# Editing a minibinder against the hydrogenase assembly chaperone HypC/HupF

Target, HypC/HupF from Gammaproteobacteria: MCLGIPMQIKSINGLMARCEAKGVERDANLLMLMHEDLAVGDHIVVHLGRAIERVTAEDAATAWALYDEMLAAMDGGDGRHGGNGAAPDNLISPSREVPSERPQ

Starting binder, 66 residues: SHMSPAEARAAFKRRRKRKARRSRRGVKAKIEEMAANGMSDAMRRFLMRMADEQFDDRDRMIDAIP

Predicted structure:
């Protein structure tokens, strides 16, 4: 499955960004978007620790609406888990060992 | 009338691939620009290799969309 998670840039340092979605912060490699003029507040799609696409706030909201529908279906089958509005760990980043965290 | 779901999915994948190709060219052009402004050749070669690797991974992920 080739799904990315929409996140908002909170800070940028070289080719790395600190990003946030649903109260969860993650680092993302910006190499694939280095030709773009990215700024704090911009929305990106993150997959496997890489920023793969820049998106509008509207696109991000639309993507999250779809993900929230999918998560509600899964949560209803198994969940008293109270993570309303919080992205599940499995969707955002299942691993801390991101291969491409070195910008240089 | 309109596109079948399979045709719509194929068209979506083609659009994503075209965008990825343009982005790959843009990133490589940016790396060349940085190299002309004083980046070492070793760093240029490293960034070029990493860019191709990441965009190749992206192409494979687009192809895998059902």
């Amino acid at each position: 499955m080739c799904l990315g998670i929409p996140m908002q840039i909170k800070s940028i340092n070289g080719l790395m960004a600190r990003c946030e979605a649903k109260g969860v912060e993650r680092d993302a490699n910006l190499l694939m978007l280095m030709h773009e003029d990215l700024a704090v507040g911009d929305h990106i799609v993150v997959h496997l620790g890489r920023a793969i696409e820049r998106v509008t706030a509207e696109d991000a909201a639309t993507a999250w609406a779809l993900y929230d529908e999918m998560l509600a279906a899964m949560d209803g089958g198994d969940g008293r888990h109270g993570g309303n509005g919080a992205a599940p760990d499995n969707l955002i980043s299942p691993s801390r060992e991101v291969p491409s965290e070195r910008p240089q | 009338s309109h596109m079948s779901p399979a045709e719509a999915r194929a068209a979506f994948k083609r659009r994503r691939k075209r965008k990825a190709r343009r982005s790959r060219r843009g990133v490589k052009a940016k790396i060349e620009e940085m190299a002309a402004n004083g980046m070492s050749d070793a760093m240029r070669r490293f960034l070029m290799r990493m860019a191709d690797e990441q965009f190749d991974d992206r192409d494979r992920m687009i192809d895998a969309i059902p």

The site combines target loops, which carry Cys2, Leu31, Met32, Met34 and His35, with strands carrying His47, Arg50 and Glu53. Two binder helices meet it. Helix 1 lies against target Met32, Met34 and His35 and forms salt bridges to Glu53. Helix 2 runs across target Leu31, Met32 and Arg50 and reaches Cys2 and His47.

All structures and outcomes here are computational predictions, not laboratory measurements. Each candidate makes one edit to the reference, the best design so far, and is compared with it.

## Helix 1 and target Glu53

The first candidate changes Arg16 to Asn in helix 1 and is predicted to bind better. Arg16 forms a salt bridge with target Glu53, whereas the short, neutral Asn keeps no steady contact with the target. Binder Lys19 also stops packing against Glu53, and binder Met61 leaves target Cys2. These losses do not explain the gain, but they suggest that this salt bridge is dispensable. The candidate becomes the reference.

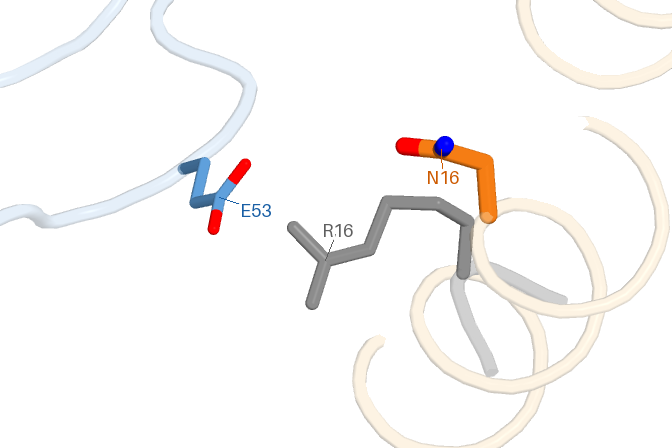
Arg16 to Asn near target Glu53, with the old side chain gray, the new one orange and target residues blue. In every panel, a dashed line is a polar contact in that particular model; the description keeps to bonds found in a majority of the models.

## Around target Leu31, Met32 and Arg50

Changing Asp57 to Phe in helix 2 is predicted to be strongly deleterious. Asp57 pairs with target Arg50, and with Phe there the complex has no reliable modelled arrangement. An uncharged ring cannot form that salt bridge, which is a likely cause.

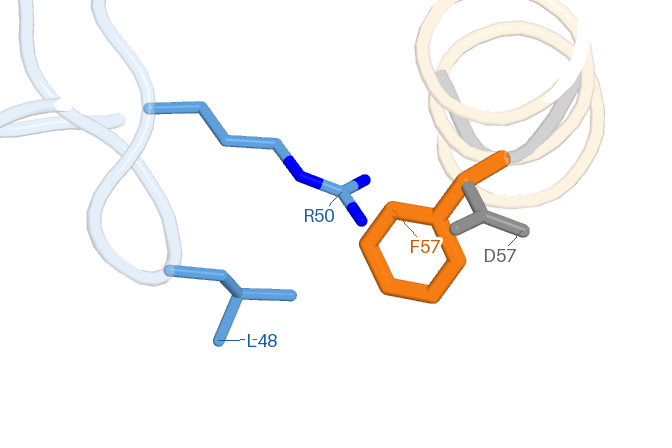
Asp57 to Phe, overlaid on the reference pose, with target Leu48 and Arg50.

Ser23 to His, in helix 1, comes out far behind in the prediction. The serine only grazes target Met32 and His35, and the histidine candidate finds no dependable placement. A small residue with little contact may still occupy a space too tight for a ring.

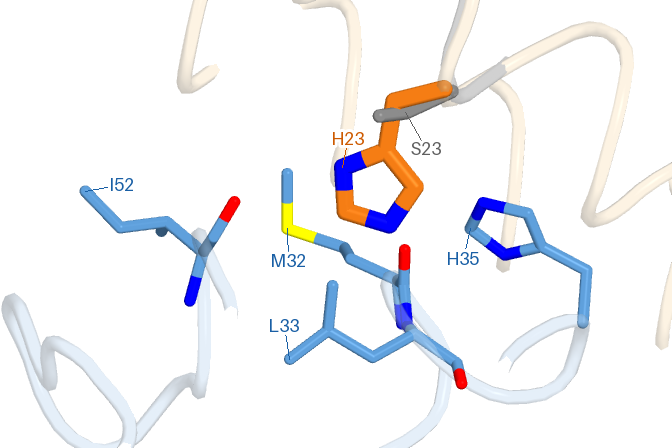
Ser23 to His, overlaid on the reference pose, with target Met32, Leu33, His35 and Ile52.

Replacing Phe55 with Ile in helix 2 is predicted to diminish binding sharply. Phe55 rests on target Met32, and aromatic rings generally pair well with methionine's polarizable sulfur. With Ile, the docking becomes uncertain, so hydrophobic character alone seems insufficient.

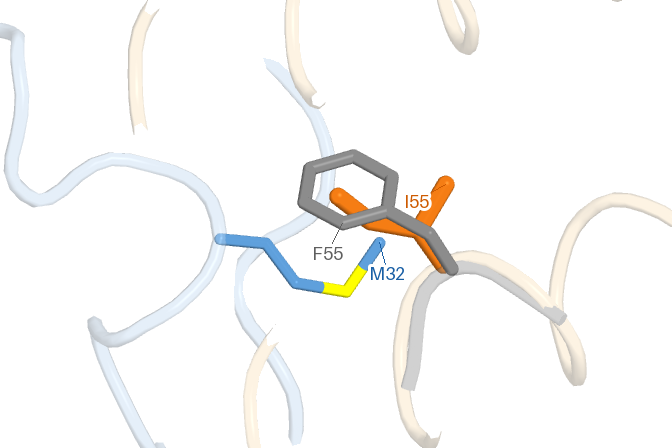
Phe55 to Ile, overlaid on the reference pose, with target Met32.

Next door, Gln54 to Tyr ranks far worse. Gln54 packs against target Leu31, Met32 and Arg50 at once, sitting where nonpolar side chains meet a charged one. The Tyr candidate has no well-defined pose, perhaps because a broad, rigid ring cannot fit among the three.

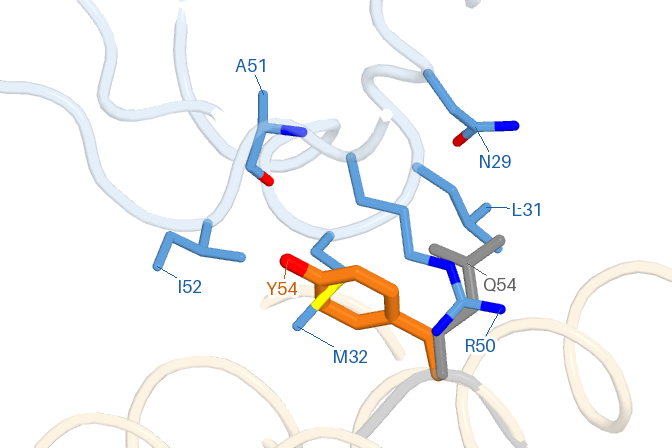
Gln54 to Tyr, overlaid on the reference pose, with target residues including Leu31, Met32 and Arg50.

The candidate with Gln54 to Arg is predicted to bind much worse. Arg still packs on target Met32 and Arg50, but it loses Leu31 and brings its positive charge close to that of Arg50. Repulsion and the lost packing plausibly outweigh a new contact between binder Phe12 and target Leu3.

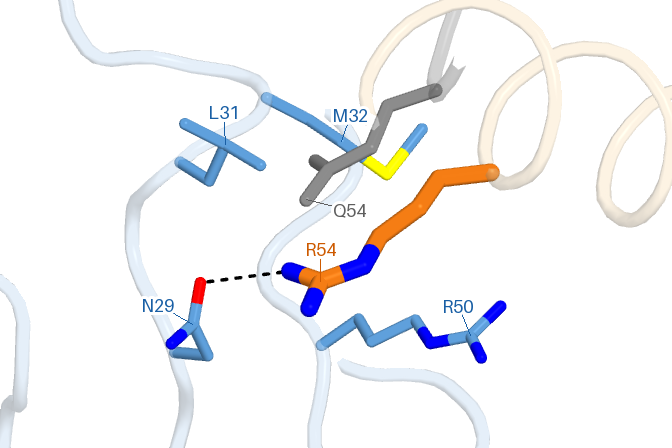
Gln54 to Arg, with target Asn29, Leu31, Met32 and Arg50.

Gln54 to Asp is predicted to be highly deleterious. A negative charge could in principle complement target Arg50, yet no credible complex emerges. Asp is shorter than Gln and costly to remove from water, so it may be a poor neighbor for target Leu31 and Met32.

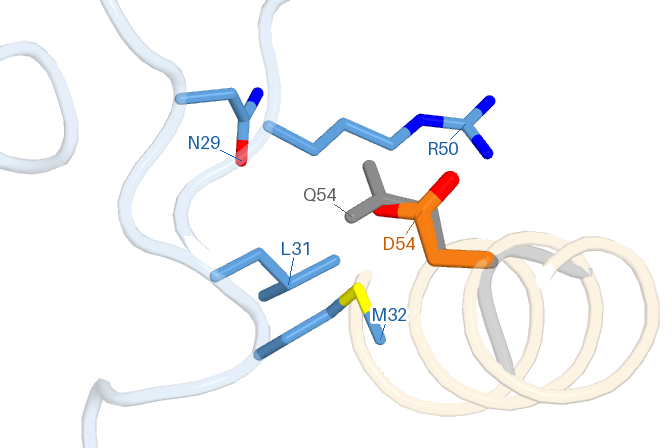
Gln54 to Asp, overlaid on the reference pose, with target Asn29, Leu31, Met32 and Arg50.

With Gln54 to Leu, the design falls far behind in the prediction. Leucine might suit the two nonpolar target residues that Gln54 touches, but the binder's position is left unresolved. Its branched shape and lack of a polar tip may fit badly beside target Arg50.

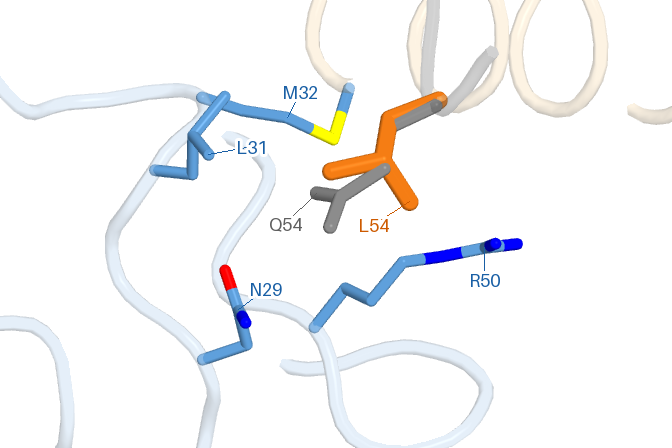
Gln54 to Leu, with target Asn29, Leu31, Met32 and Arg50.

Asp57 to Glu ranks worse. Both acids form a salt bridge with target Arg50, so the contacts do not account for the difference. The extra methylene group may give a less favorable geometry or add flexibility that must be lost on binding.

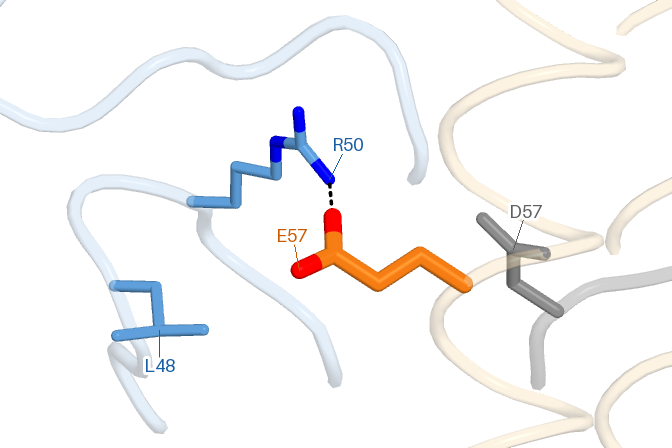
Asp57 to Glu, with target Leu48 and Arg50.

Changing Met50 to Tyr in helix 2 is predicted to diminish binding greatly. Binder Met50 merely brushes target Leu31, and Tyr yields no trustworthy pose in which to look for added contact. A flexible methionine may adapt to this edge where a stiff ring cannot.

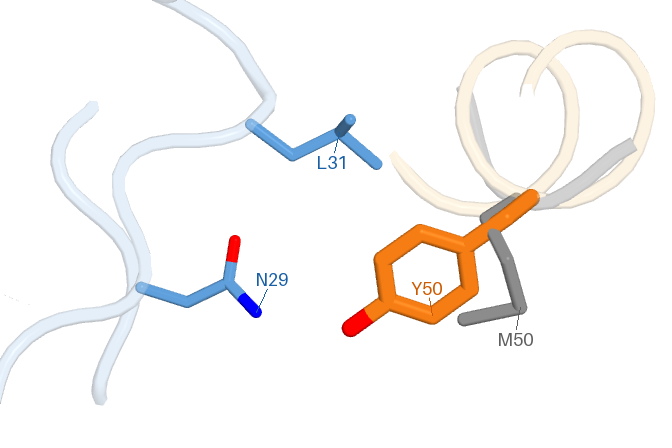
Met50 to Tyr, overlaid on the reference pose, with target Asn29 and Leu31.

Phe55 to Trp is predicted to bind far worse. Trp remains aromatic, but the packing of Phe on target Met32 gives way to an uncertain complex. Taken with the Ile candidate, this suggests that the position needs the particular size and shape of a phenyl ring.

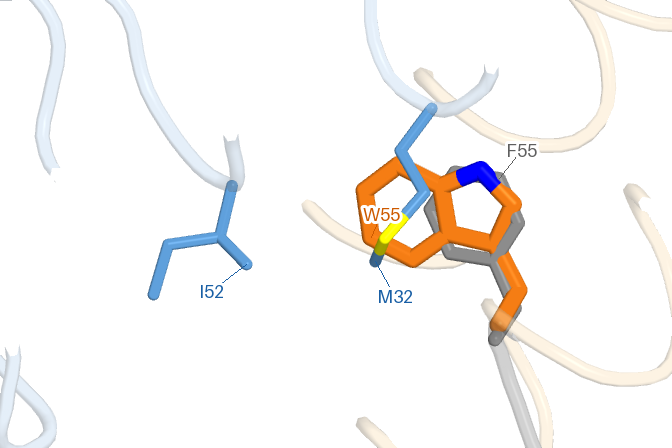
Phe55 to Trp, with target Met32 and Ile52.

Gln54 to Gly also ranks much worse, and its docking is unreliable. Glycine removes the side chain that touches target Leu31, Met32 and Arg50, and it tends to destabilize helices. Either effect could contribute. The reference still carries only the Asn16 edit.

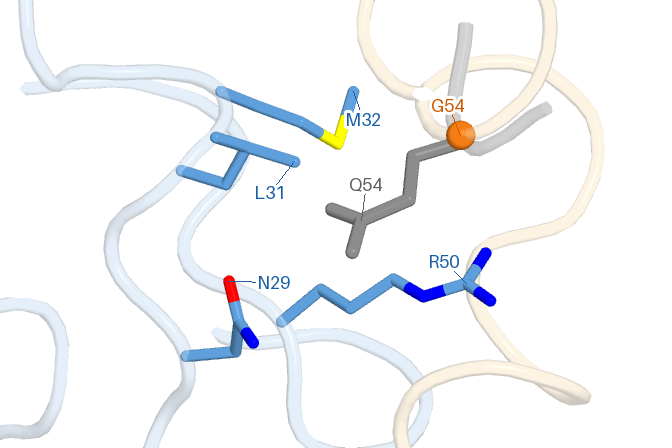
Gln54 to Gly, overlaid on the reference pose, with target Asn29, Leu31, Met32 and Arg50.

## Helix 2 along target Leu15 and Leu31

Leu47 to Tyr, earlier in helix 2, is predicted to boost binding. Leu47 hardly reaches target Leu15 and Leu31, whereas Tyr packs against both. The longer ring probably bridges a gap and covers nonpolar surface. Farther along the binder, Ile65 gains contact with target Leu3, which may also help. This candidate, with Asn16 and Tyr47, becomes the reference.

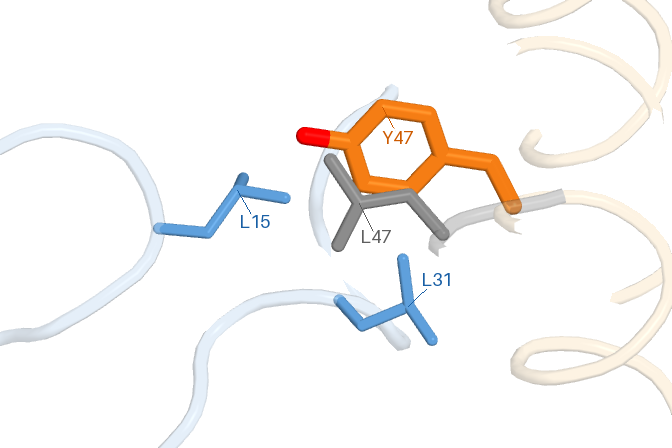
Leu47 to Tyr, with target Leu15 and Leu31.

Gln54 to Gly, now made alongside Tyr47, is predicted to be severely deleterious. The binder again lacks a settled pose. The added packing on target Leu15 and Leu31 apparently cannot make up for losing the glutamine.

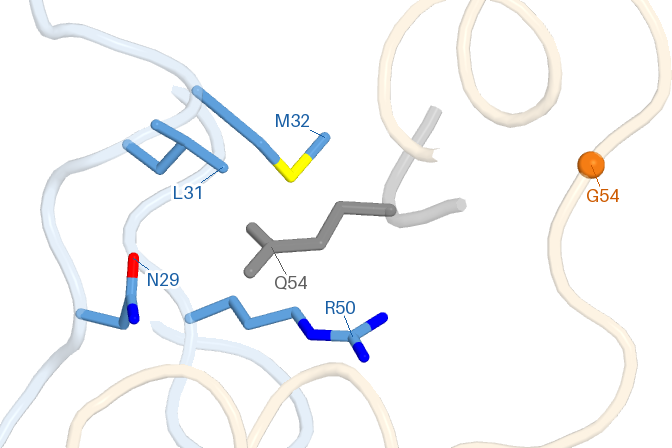
Gln54 to Gly in the Tyr47 design, overlaid on the reference pose, with target Asn29, Leu31, Met32 and Arg50.

## Helix 1 at target Met34 and His35

Changing the binder's Met34 to Thr comes out far behind in the prediction. Binder Met34 packs against the target's own Met34. Thr instead touches Pro103 and Gln104 at the target's C-terminus and hydrogen-bonds to the Pro103 backbone, while binder Arg58 loses contact with target Ile52. A hydrogen bond to a probably mobile tail seems a poor exchange for nonpolar packing at the site.

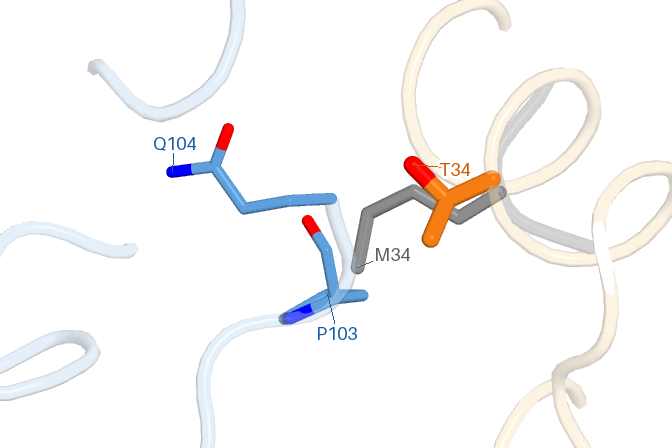
Met34 to Thr, with the old binder overlaid on the new pose, beside target Pro103 and Gln104.

Lys30 to Phe ranks far worse. Both side chains pack on target Met34 and His35, and binder Ile65 gains a contact with target Met1, so the contacts offer no clear explanation. Lysine may suit this spot because its carbon chain can pack while its charged tip stays in water.

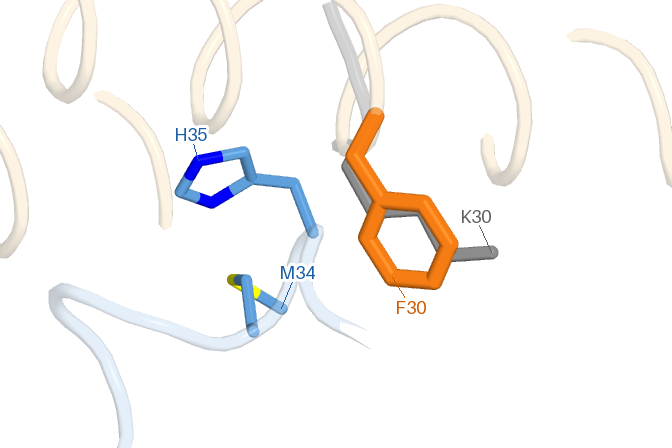
Lys30 to Phe, with target Met34 and His35.

## Helix 2 over target Met32

Gln54 to Lys is predicted to diminish binding markedly. Glutamine's contacts with target Leu31, Met32 and Arg50 give way to a poorly determined complex. Like Arg, Lys would put a positive charge near Arg50. Since neutral and acidic replacements also fare badly, the broader need is probably for glutamine's combination of length, slim shape and uncharged polar tip.

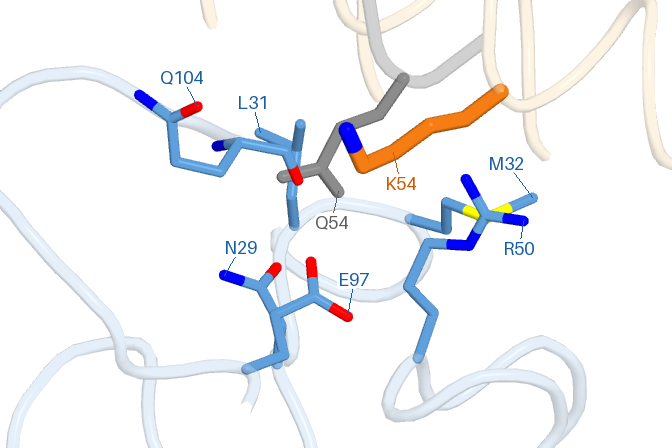
Gln54 to Lys, with target residues including Leu31, Met32 and Arg50.

Arg58 to Leu is predicted to be beneficial. In the reference, Arg58 packs on target Met32 and Ile52. Leu keeps only Met32, but offers it a wholly nonpolar partner and removes a charge from the interface. Contacts near the target's N-terminus also change: binder Phe12 gains Met1, and binder Asn16 and Ile62 gain Leu3, while Ile65 releases Leu3. The benefit may come from the local chemistry, this rearrangement or both. The edit is kept.

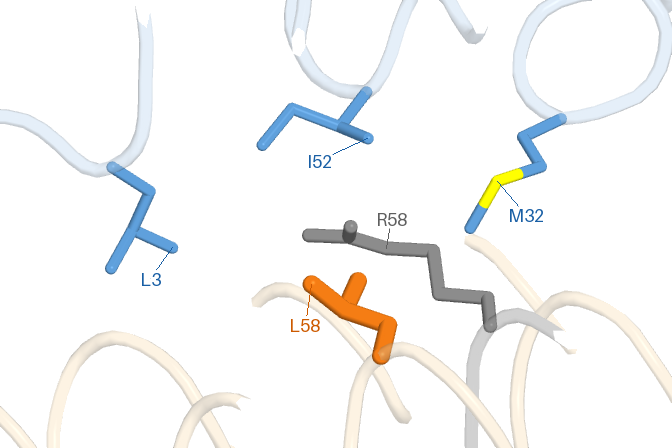
Arg58 to Leu, with target Leu3, Met32 and Ile52.

## The interface as a whole

The best design carries Arg16 to Asn, Leu47 to Tyr and Arg58 to Leu. It ranks far better than the starting binder, and its interface is predicted with confidence.

Final binder: SHMSPAEARAAFKRRNKRKARRSRRGVKAKIEEMAANGMSDAMRRFYMRMADEQFDDLDRMIDAIP

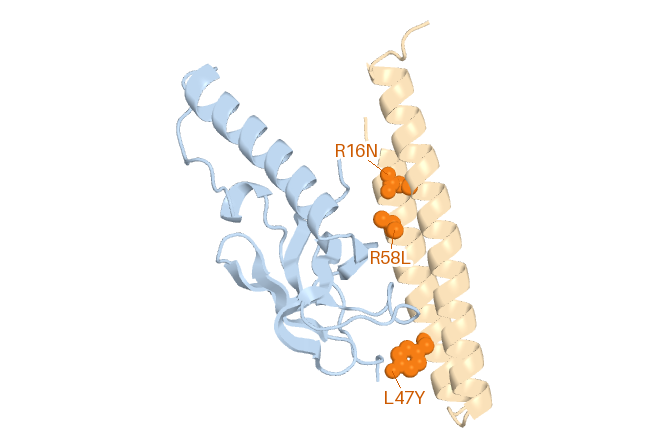
The final complex, with the target pale blue, the binder pale orange and the side chains that differ from the start as orange spheres.

The predictions favor a binder that surrounds target Met32 with closely fitted side chains: Gln at 54, Phe at 55 and Leu at 58, joined by Val27 from helix 1. Beside this center, they favor an acid at 57 for target Arg50, with Asp preferred to Glu, and Tyr at 47 to cover target Leu15 and Leu31.

On helix 1, Lys30 and Met34 are the preferred partners for the target's Met34 and His35 loop, supported by Val27 and Ile31. Binder Lys19 supplies a salt bridge to target Glu53, and neutral Asn is favored over Arg at 16. Binder Phe12, Asn16, Met61 and Ile62 gather around target Leu3, although their separate contributions are untested.

The predictions disfavor larger rings at binder positions 23, 30, 50 and 55, a branched aliphatic residue at 55, a short polar one at 34, loss of the acid at 57, and every replacement tried for Gln54, including positive charges beside target Arg50. Added bulk is favored only at 47, where it reaches nonpolar target surface that the smaller side chain scarcely touches.